# Side-chain substitutions in a minibinder against RepB

The starting design is a 64-residue helical minibinder with no reliably modelled position on its target, the plasmid replication protein RepB from Pseudomonadaceae. All structures and binding effects described here are computed rather than measured.

Target sequence, possibly a single domain of the protein: MQEIYSEEEMRKALGLVETRPKKARAEASQPVRYTIVELSVRKGGAGLPLRFEHRSRSISKVTAQLEAEKEAKRLGYQVWALLDIRQI

Starting design: SRELIEAAQEIFDIYYRRHKDSMSIEEFEAFADEMVKRAAESPEEVAELQEARKEFLEKIRKDA

In silico complex, binder last:
Amino acid sequence: MQEIYSEEEMRKALGLVETRPKKARAEASQPVRYTIVELSVRKGGAGLPLRFEHRSRSISKVTAQLEAEKEAKRLGYQVWALLDIRQI
Amino acid sequence: SRELIEAAQEIFDIYYRRHKDSMSIEEFEAFADEMVKRAAESPEEVAELQEARKEFLEKIRKDA
């Protein structure tokens, strides 16, 4: 049994060198300039609900949503719901 | 208050228009119910948000 391939299998699973970063690099080279996140928020938990929009330079929708929620909370809003995420 | 009802309906309208082509009416009803539960700060607000939800649902069902 050739044990040397087991390390190569683990290295491939780790993917550090060939961490199919080519997919990540391709996404970074795509023409997406912004990820737009729209939230429903309420100021101080007692105000009227309203639409809040955040533009993120991240191509990750998950990261952009976290940014939007963090920014809304920093401005004193309570986040009710995610309304939309779109990339431009 | 009337202001809260109208604001909530605007939020429902935004969400519905964004997602109606990819979302069932039942999924929208679940979103609206959850928003009411999370948003209400008092029993009076529960009643107002439930009214906003009911009115909006009646509107879109007639349009279907």

Each variant is built on and compared with the current lead, the best design so far. At first, that is the starting design.

## A39L

A39L, in a loop of the binder, is predicted to disfavor binding to the target. Leucine adds a branched hydrophobic group where alanine has only a methyl. Neither version settles convincingly on RepB, so no contact explains the loss.

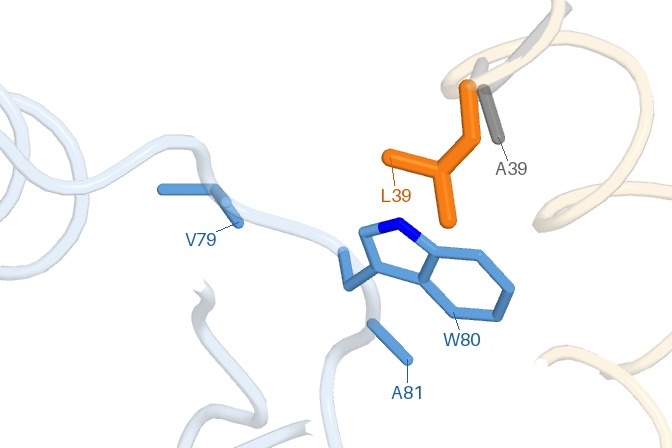
A39L near target V79, W80 and A81, with the old binder overlaid on the new pose, the old side chain gray, the new one orange and target residues blue. Only one of the repeated predictions is pictured each time, with dashes for its possible hydrogen bonds; some don't hold up in repeat predictions, and the text doesn't count them.

## H19R

Should H19R be adopted, the target is expected to be held more weakly. A compact ring in helix 1 becomes a long, positively charged side chain. The binder's placement stays uncertain, and histidine is kept.

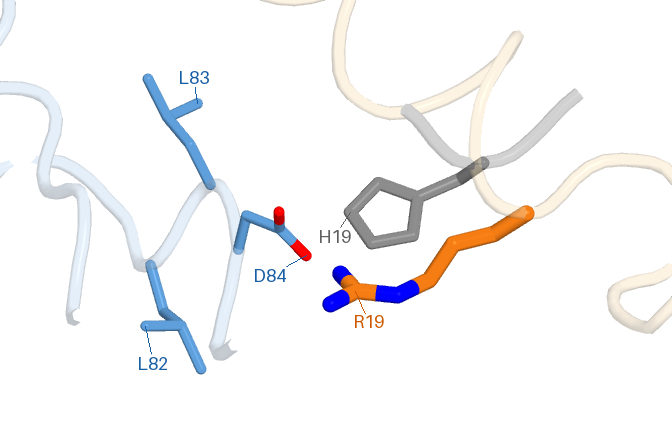
H19R with target L82, L83 and D84.

## R18L

R18L leaves the design a weaker predicted binder. Leucine suits a helix and removes a positive charge from helix 1, but the added hydrophobic surface brings no defined binding mode.

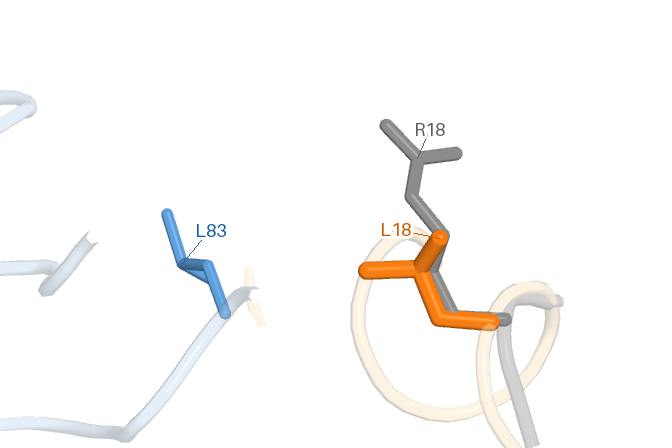
R18L beside target L83, with the old binder overlaid on the new pose.

## H19K

Applied to the current lead, H19K disfavors modelled binding. Lysine, like arginine, puts a flexible cation in place of the ring. The two results suggest that this chemistry is unhelpful at binder position 19, though neither variant has dependable contacts to show why.

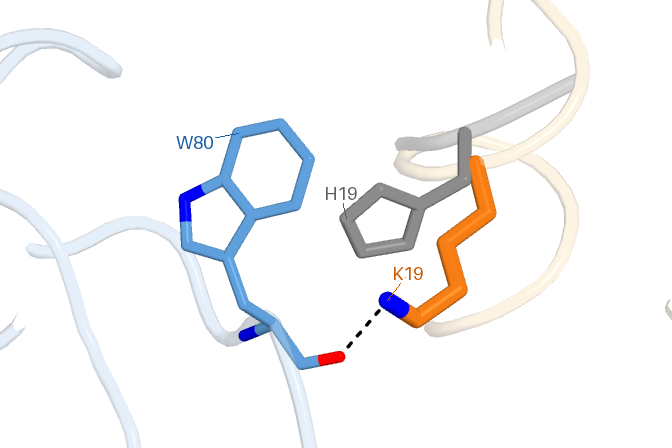
H19K beside target W80, with the old binder overlaid on the new pose.

## A8W

A8W, within the binder's first helix, is computed to disfavor binding. Tryptophan can anchor an interface when its large ring finds a matching surface, but here the binder still lacks a clear resting place.

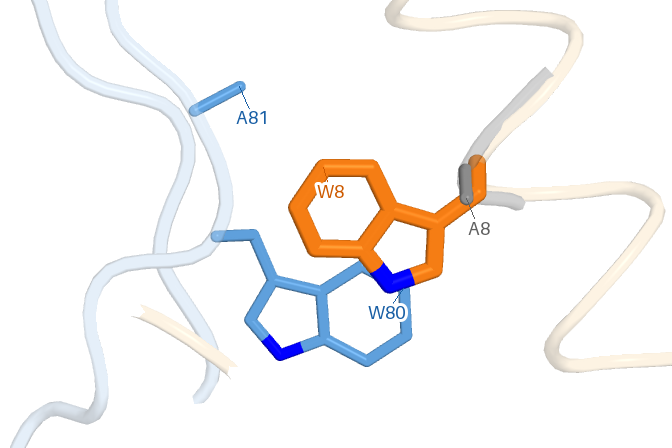
A8W near target W80 and A81, with the old binder overlaid on the new pose.

## Y15F

With Y15F, the predicted hold on the target is weaker. This helix 1 substitution keeps the aromatic ring and removes only its hydrogen-bonding hydroxyl. Both placements are uncertain, so no target partner can be assigned to that group.

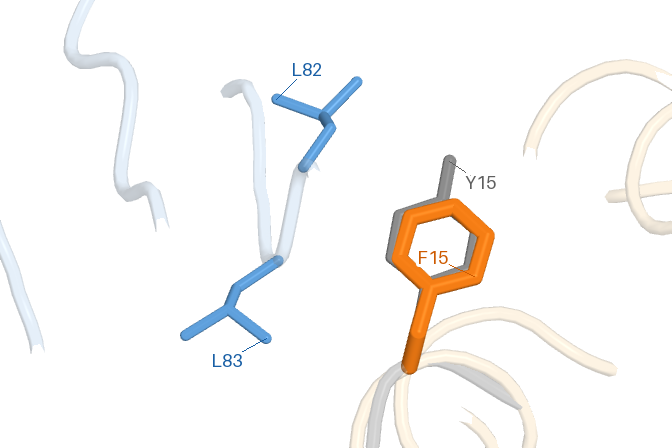
Y15F near target L82 and L83, with the old binder overlaid on the new pose.

## A7R

A7R makes for a weaker binder in the prediction. It adds length and positive charge at a small helix 1 residue, yet the way the two proteins meet remains unresolved.

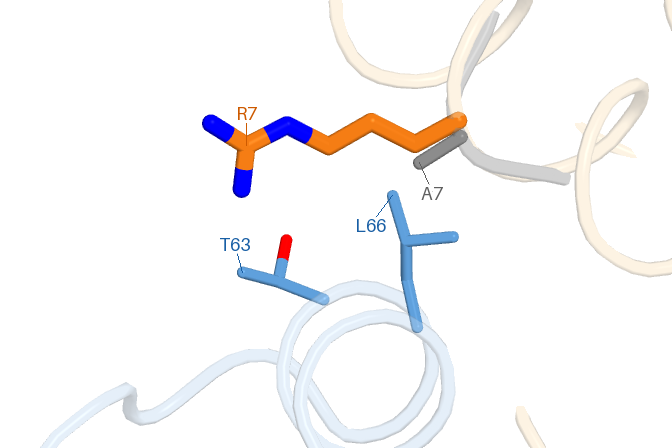
A7R near target T63 and L66, with the old binder overlaid on the new pose.

## F31E

Introduced into the current lead, F31E is expected to disfavor binding. An aromatic side chain in helix 2 becomes a carboxylate, which is costly to bury. That could harm the fold or an interface, but there is no trustworthy complex to decide from. The starting design remains the lead.

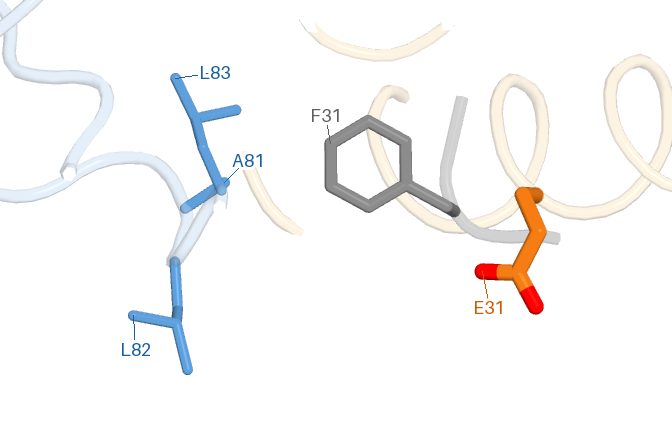
F31E with target A81, L82 and L83.

## A39P

A39P, in the loop after the binder's second helix, is predicted to favor binding strongly. The binder now takes a defined position on RepB, although the proline itself makes no persistent contact with the target.

The benefit is therefore probably indirect. Proline restricts the backbone and may shape the loop so that the surrounding residues meet the target together. Leucine imposes no such restraint, which fits its poorer result here. The A39P variant becomes the current lead.

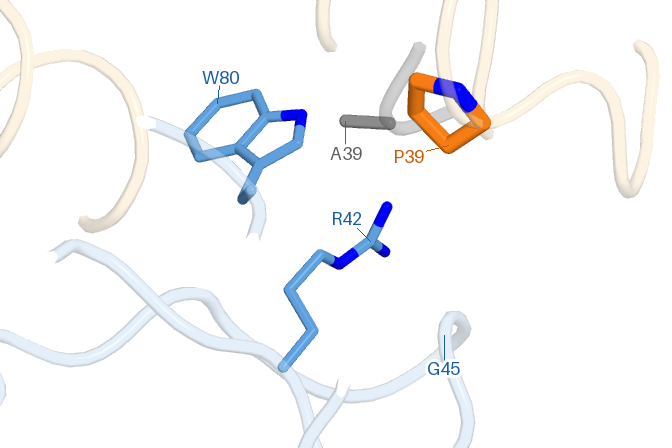
A39P with target R42, G45 and W80.

## R38N

Should R38N be adopted, the modelled grip on the target weakens. Both arginine and asparagine at this loop position rest against target W80. Arginine's long chain and flat, charged tip may cover the indole ring better, so keeping a contact need not preserve its quality.

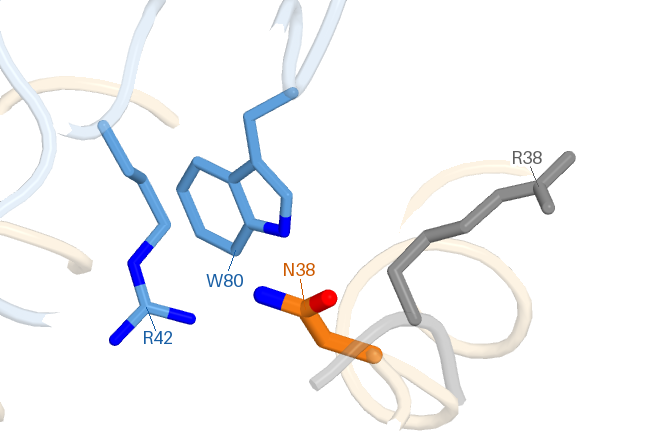
R38N with target R42 and W80.

## E41N

E41N leaves the design a stronger predicted binder. The loop glutamate only grazes target G45, and the neutral asparagine only brushes target R42. Elsewhere, binder F12 loses its contact with target W80.

These contacts do not explain the gain, though asparagine's tolerance of unusual backbone angles might suit the loop. The current lead is now A39P+E41N.

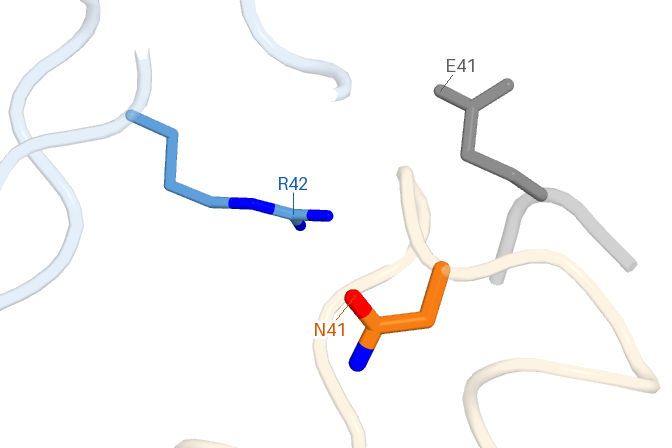
E41N beside target R42, with the old binder overlaid on the new pose.

## H19K on A39P+E41N

Applied to this lead, H19K strongly disfavors computed binding. Binder H19 forms a hydrogen bond to the backbone of target L83, a strand residue, whereas the lysine variant loses its defined placement altogether. A strand backbone offers partners at fairly fixed distances and angles, which histidine plausibly meets better than a long, mobile side chain. This agrees with the earlier lysine and arginine results.

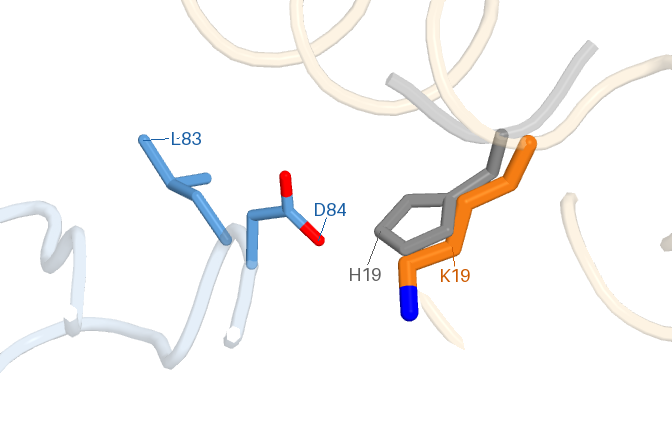
H19K with target L83 and D84.

## I11W

I11W, within the binding face of helix 1, is predicted to disfavor binding greatly. Binder I11 nestles against target S40, P49, L50 and W80, while the tryptophan variant cannot be placed reliably. This mostly nonpolar site appears to fit isoleucine closely, with too little room for an indole.

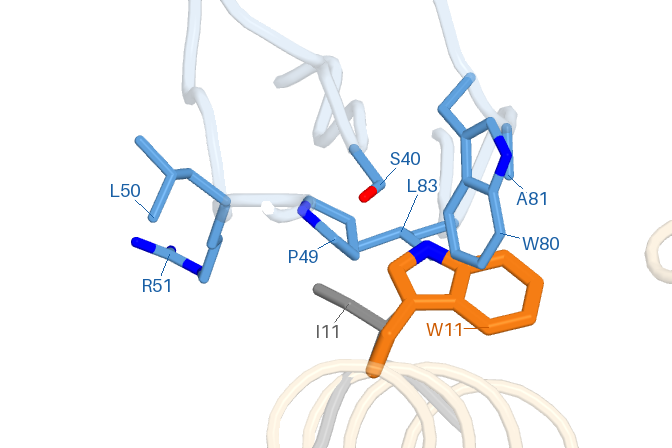
I11W overlaid on the earlier design's pose, with target S40, P49, L50, R51, W80, A81 and L83.

## M35Q

With M35Q, the target is expected to be held far more weakly. The helix 2 methionine lies against target W80 and A81, and its replacement leaves no convincing complex. Glutamine is similar in size, so polarity is the likely problem: its amide would give up water to face a nonpolar patch.

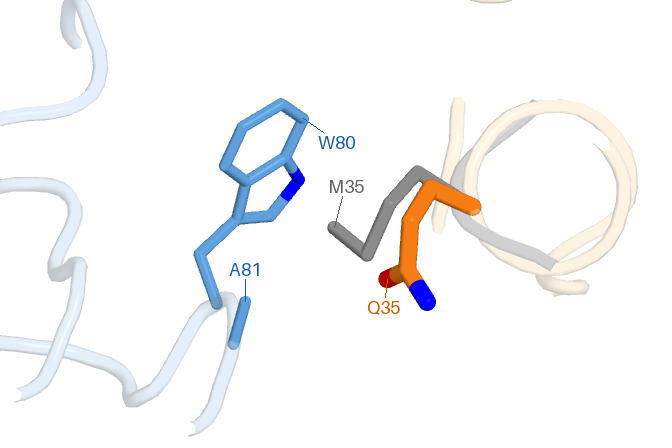
M35Q overlaid on the earlier design's pose, with target W80 and A81.

## A7G

A7G yields a weaker modelled binder. Alanine's methyl sits against the target loop residues L48 and P49, which glycine scarcely reaches, and binder L4 also loses contact with target L48. Glycine may loosen the helix as well. Together with the earlier arginine result, this suggests a preference for a small, nonpolar side chain.

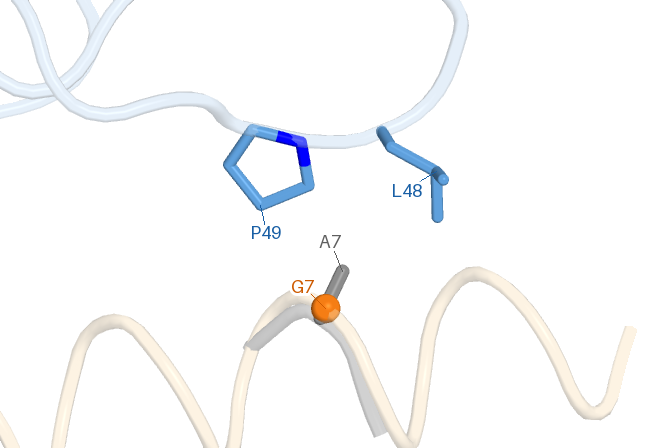
A7G with target L48 and P49.

## E45Q

In the current lead, E45Q is computed to disfavor binding. The helix 3 glutamate forms a salt bridge with target R42, which glutamine trades for a hydrogen bond to the backbone of target A46. Binder R18 gains a salt bridge with target D84, but the new interactions apparently do not repay the lost charge pair.

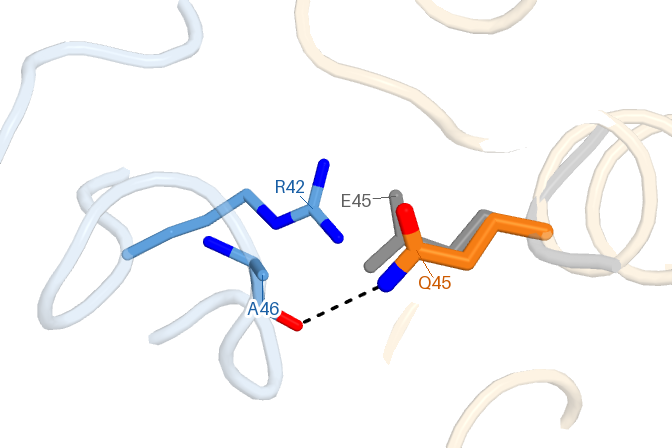
E45Q near target R42 and A46, with the old binder overlaid on the new pose.

## E3F

E3F, near the start of the binder's first helix, sharply reduces predicted binding. The glutamate leans on target L48, so a hydrophobic replacement looks reasonable, yet the variant has no dependable placement. The contacts do not reveal why.

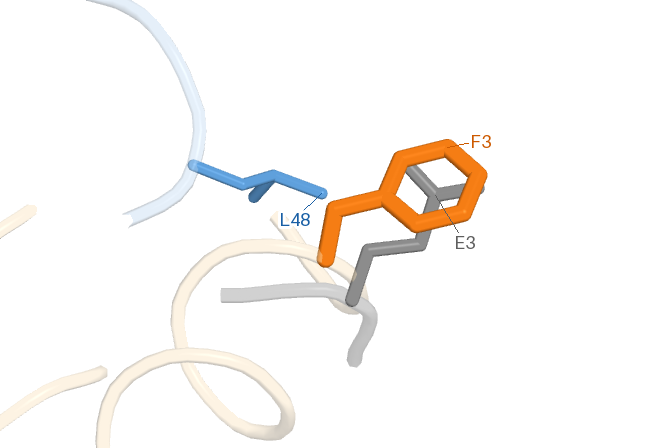
E3F overlaid on the earlier design's pose, with target L48.

## L4F

Should L4F be adopted, the target is predicted to be held far more tightly. Binder L4 contacts target L48 and P49, and phenylalanine keeps both while also reaching target R42. The broader ring probably covers the loop more fully and may interact favorably with arginine's charged, planar group. L4F is carried forward.

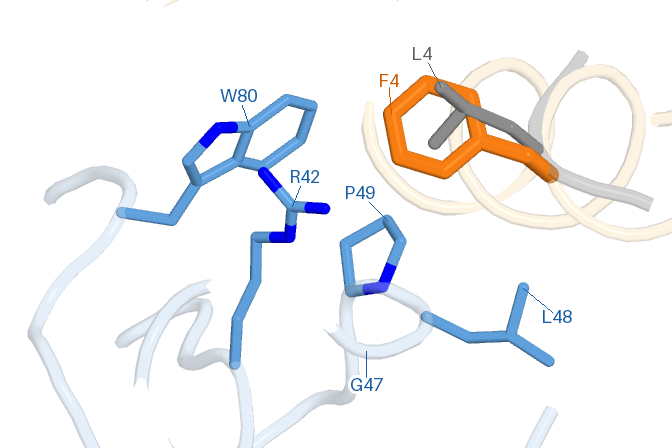
L4F with target R42, G47, L48, P49 and W80.

## L4F+A39P+E41N

The best design overall carries L4F+A39P+E41N. It has a confidently modelled interface and is predicted to bind far better than the starting design.

Final sequence: SREFIEAAQEIFDIYYRRHKDSMSIEEFEAFADEMVKRPANSPEEVAELQEARKEFLEKIRKDA

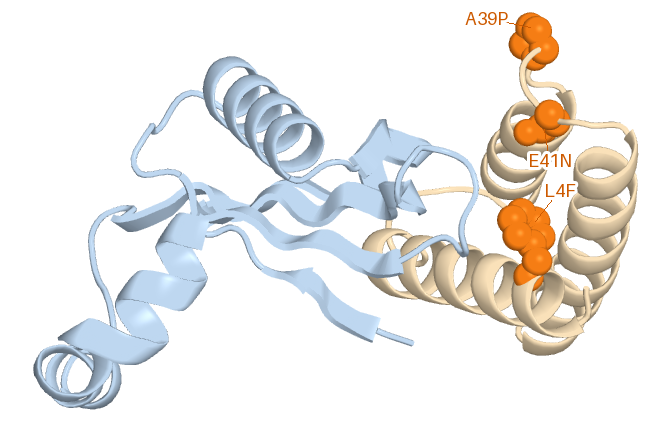
The final complex, with the target pale blue, the binder pale orange and the side chains of L4F+A39P+E41N as orange spheres.

## What RepB wants from a binder

The predictions favor closely fitted nonpolar side chains over target L48, P49, L50, W80 and A81. On the binder, that means an aromatic ring at position 4, a small alanine at 7, isoleucine at 11 and methionine at 35. Binder F31 and L49 extend this surface, meeting target A81 and W80 respectively.

Around this patch, the predictions favor keeping specific polar links. Binder H19 and R38 hydrogen-bond to the backbone of target L83 and W80 respectively, and the negative charge of binder E45 pairs with target R42. In the binder's loop, proline at 39 and asparagine at 41 are preferred despite little direct contact, perhaps because they set its shape.

The changes to avoid, according to the models, are excess bulk at binder position 11, polar replacements at 31 and 35, flexible cations at 19, glycine or arginine at 7, a shorter side chain at 38 and loss of the charge at 45. Hydrophobicity alone is no guide: phenylalanine greatly improves predicted binding at position 4 and greatly reduces it at position 3.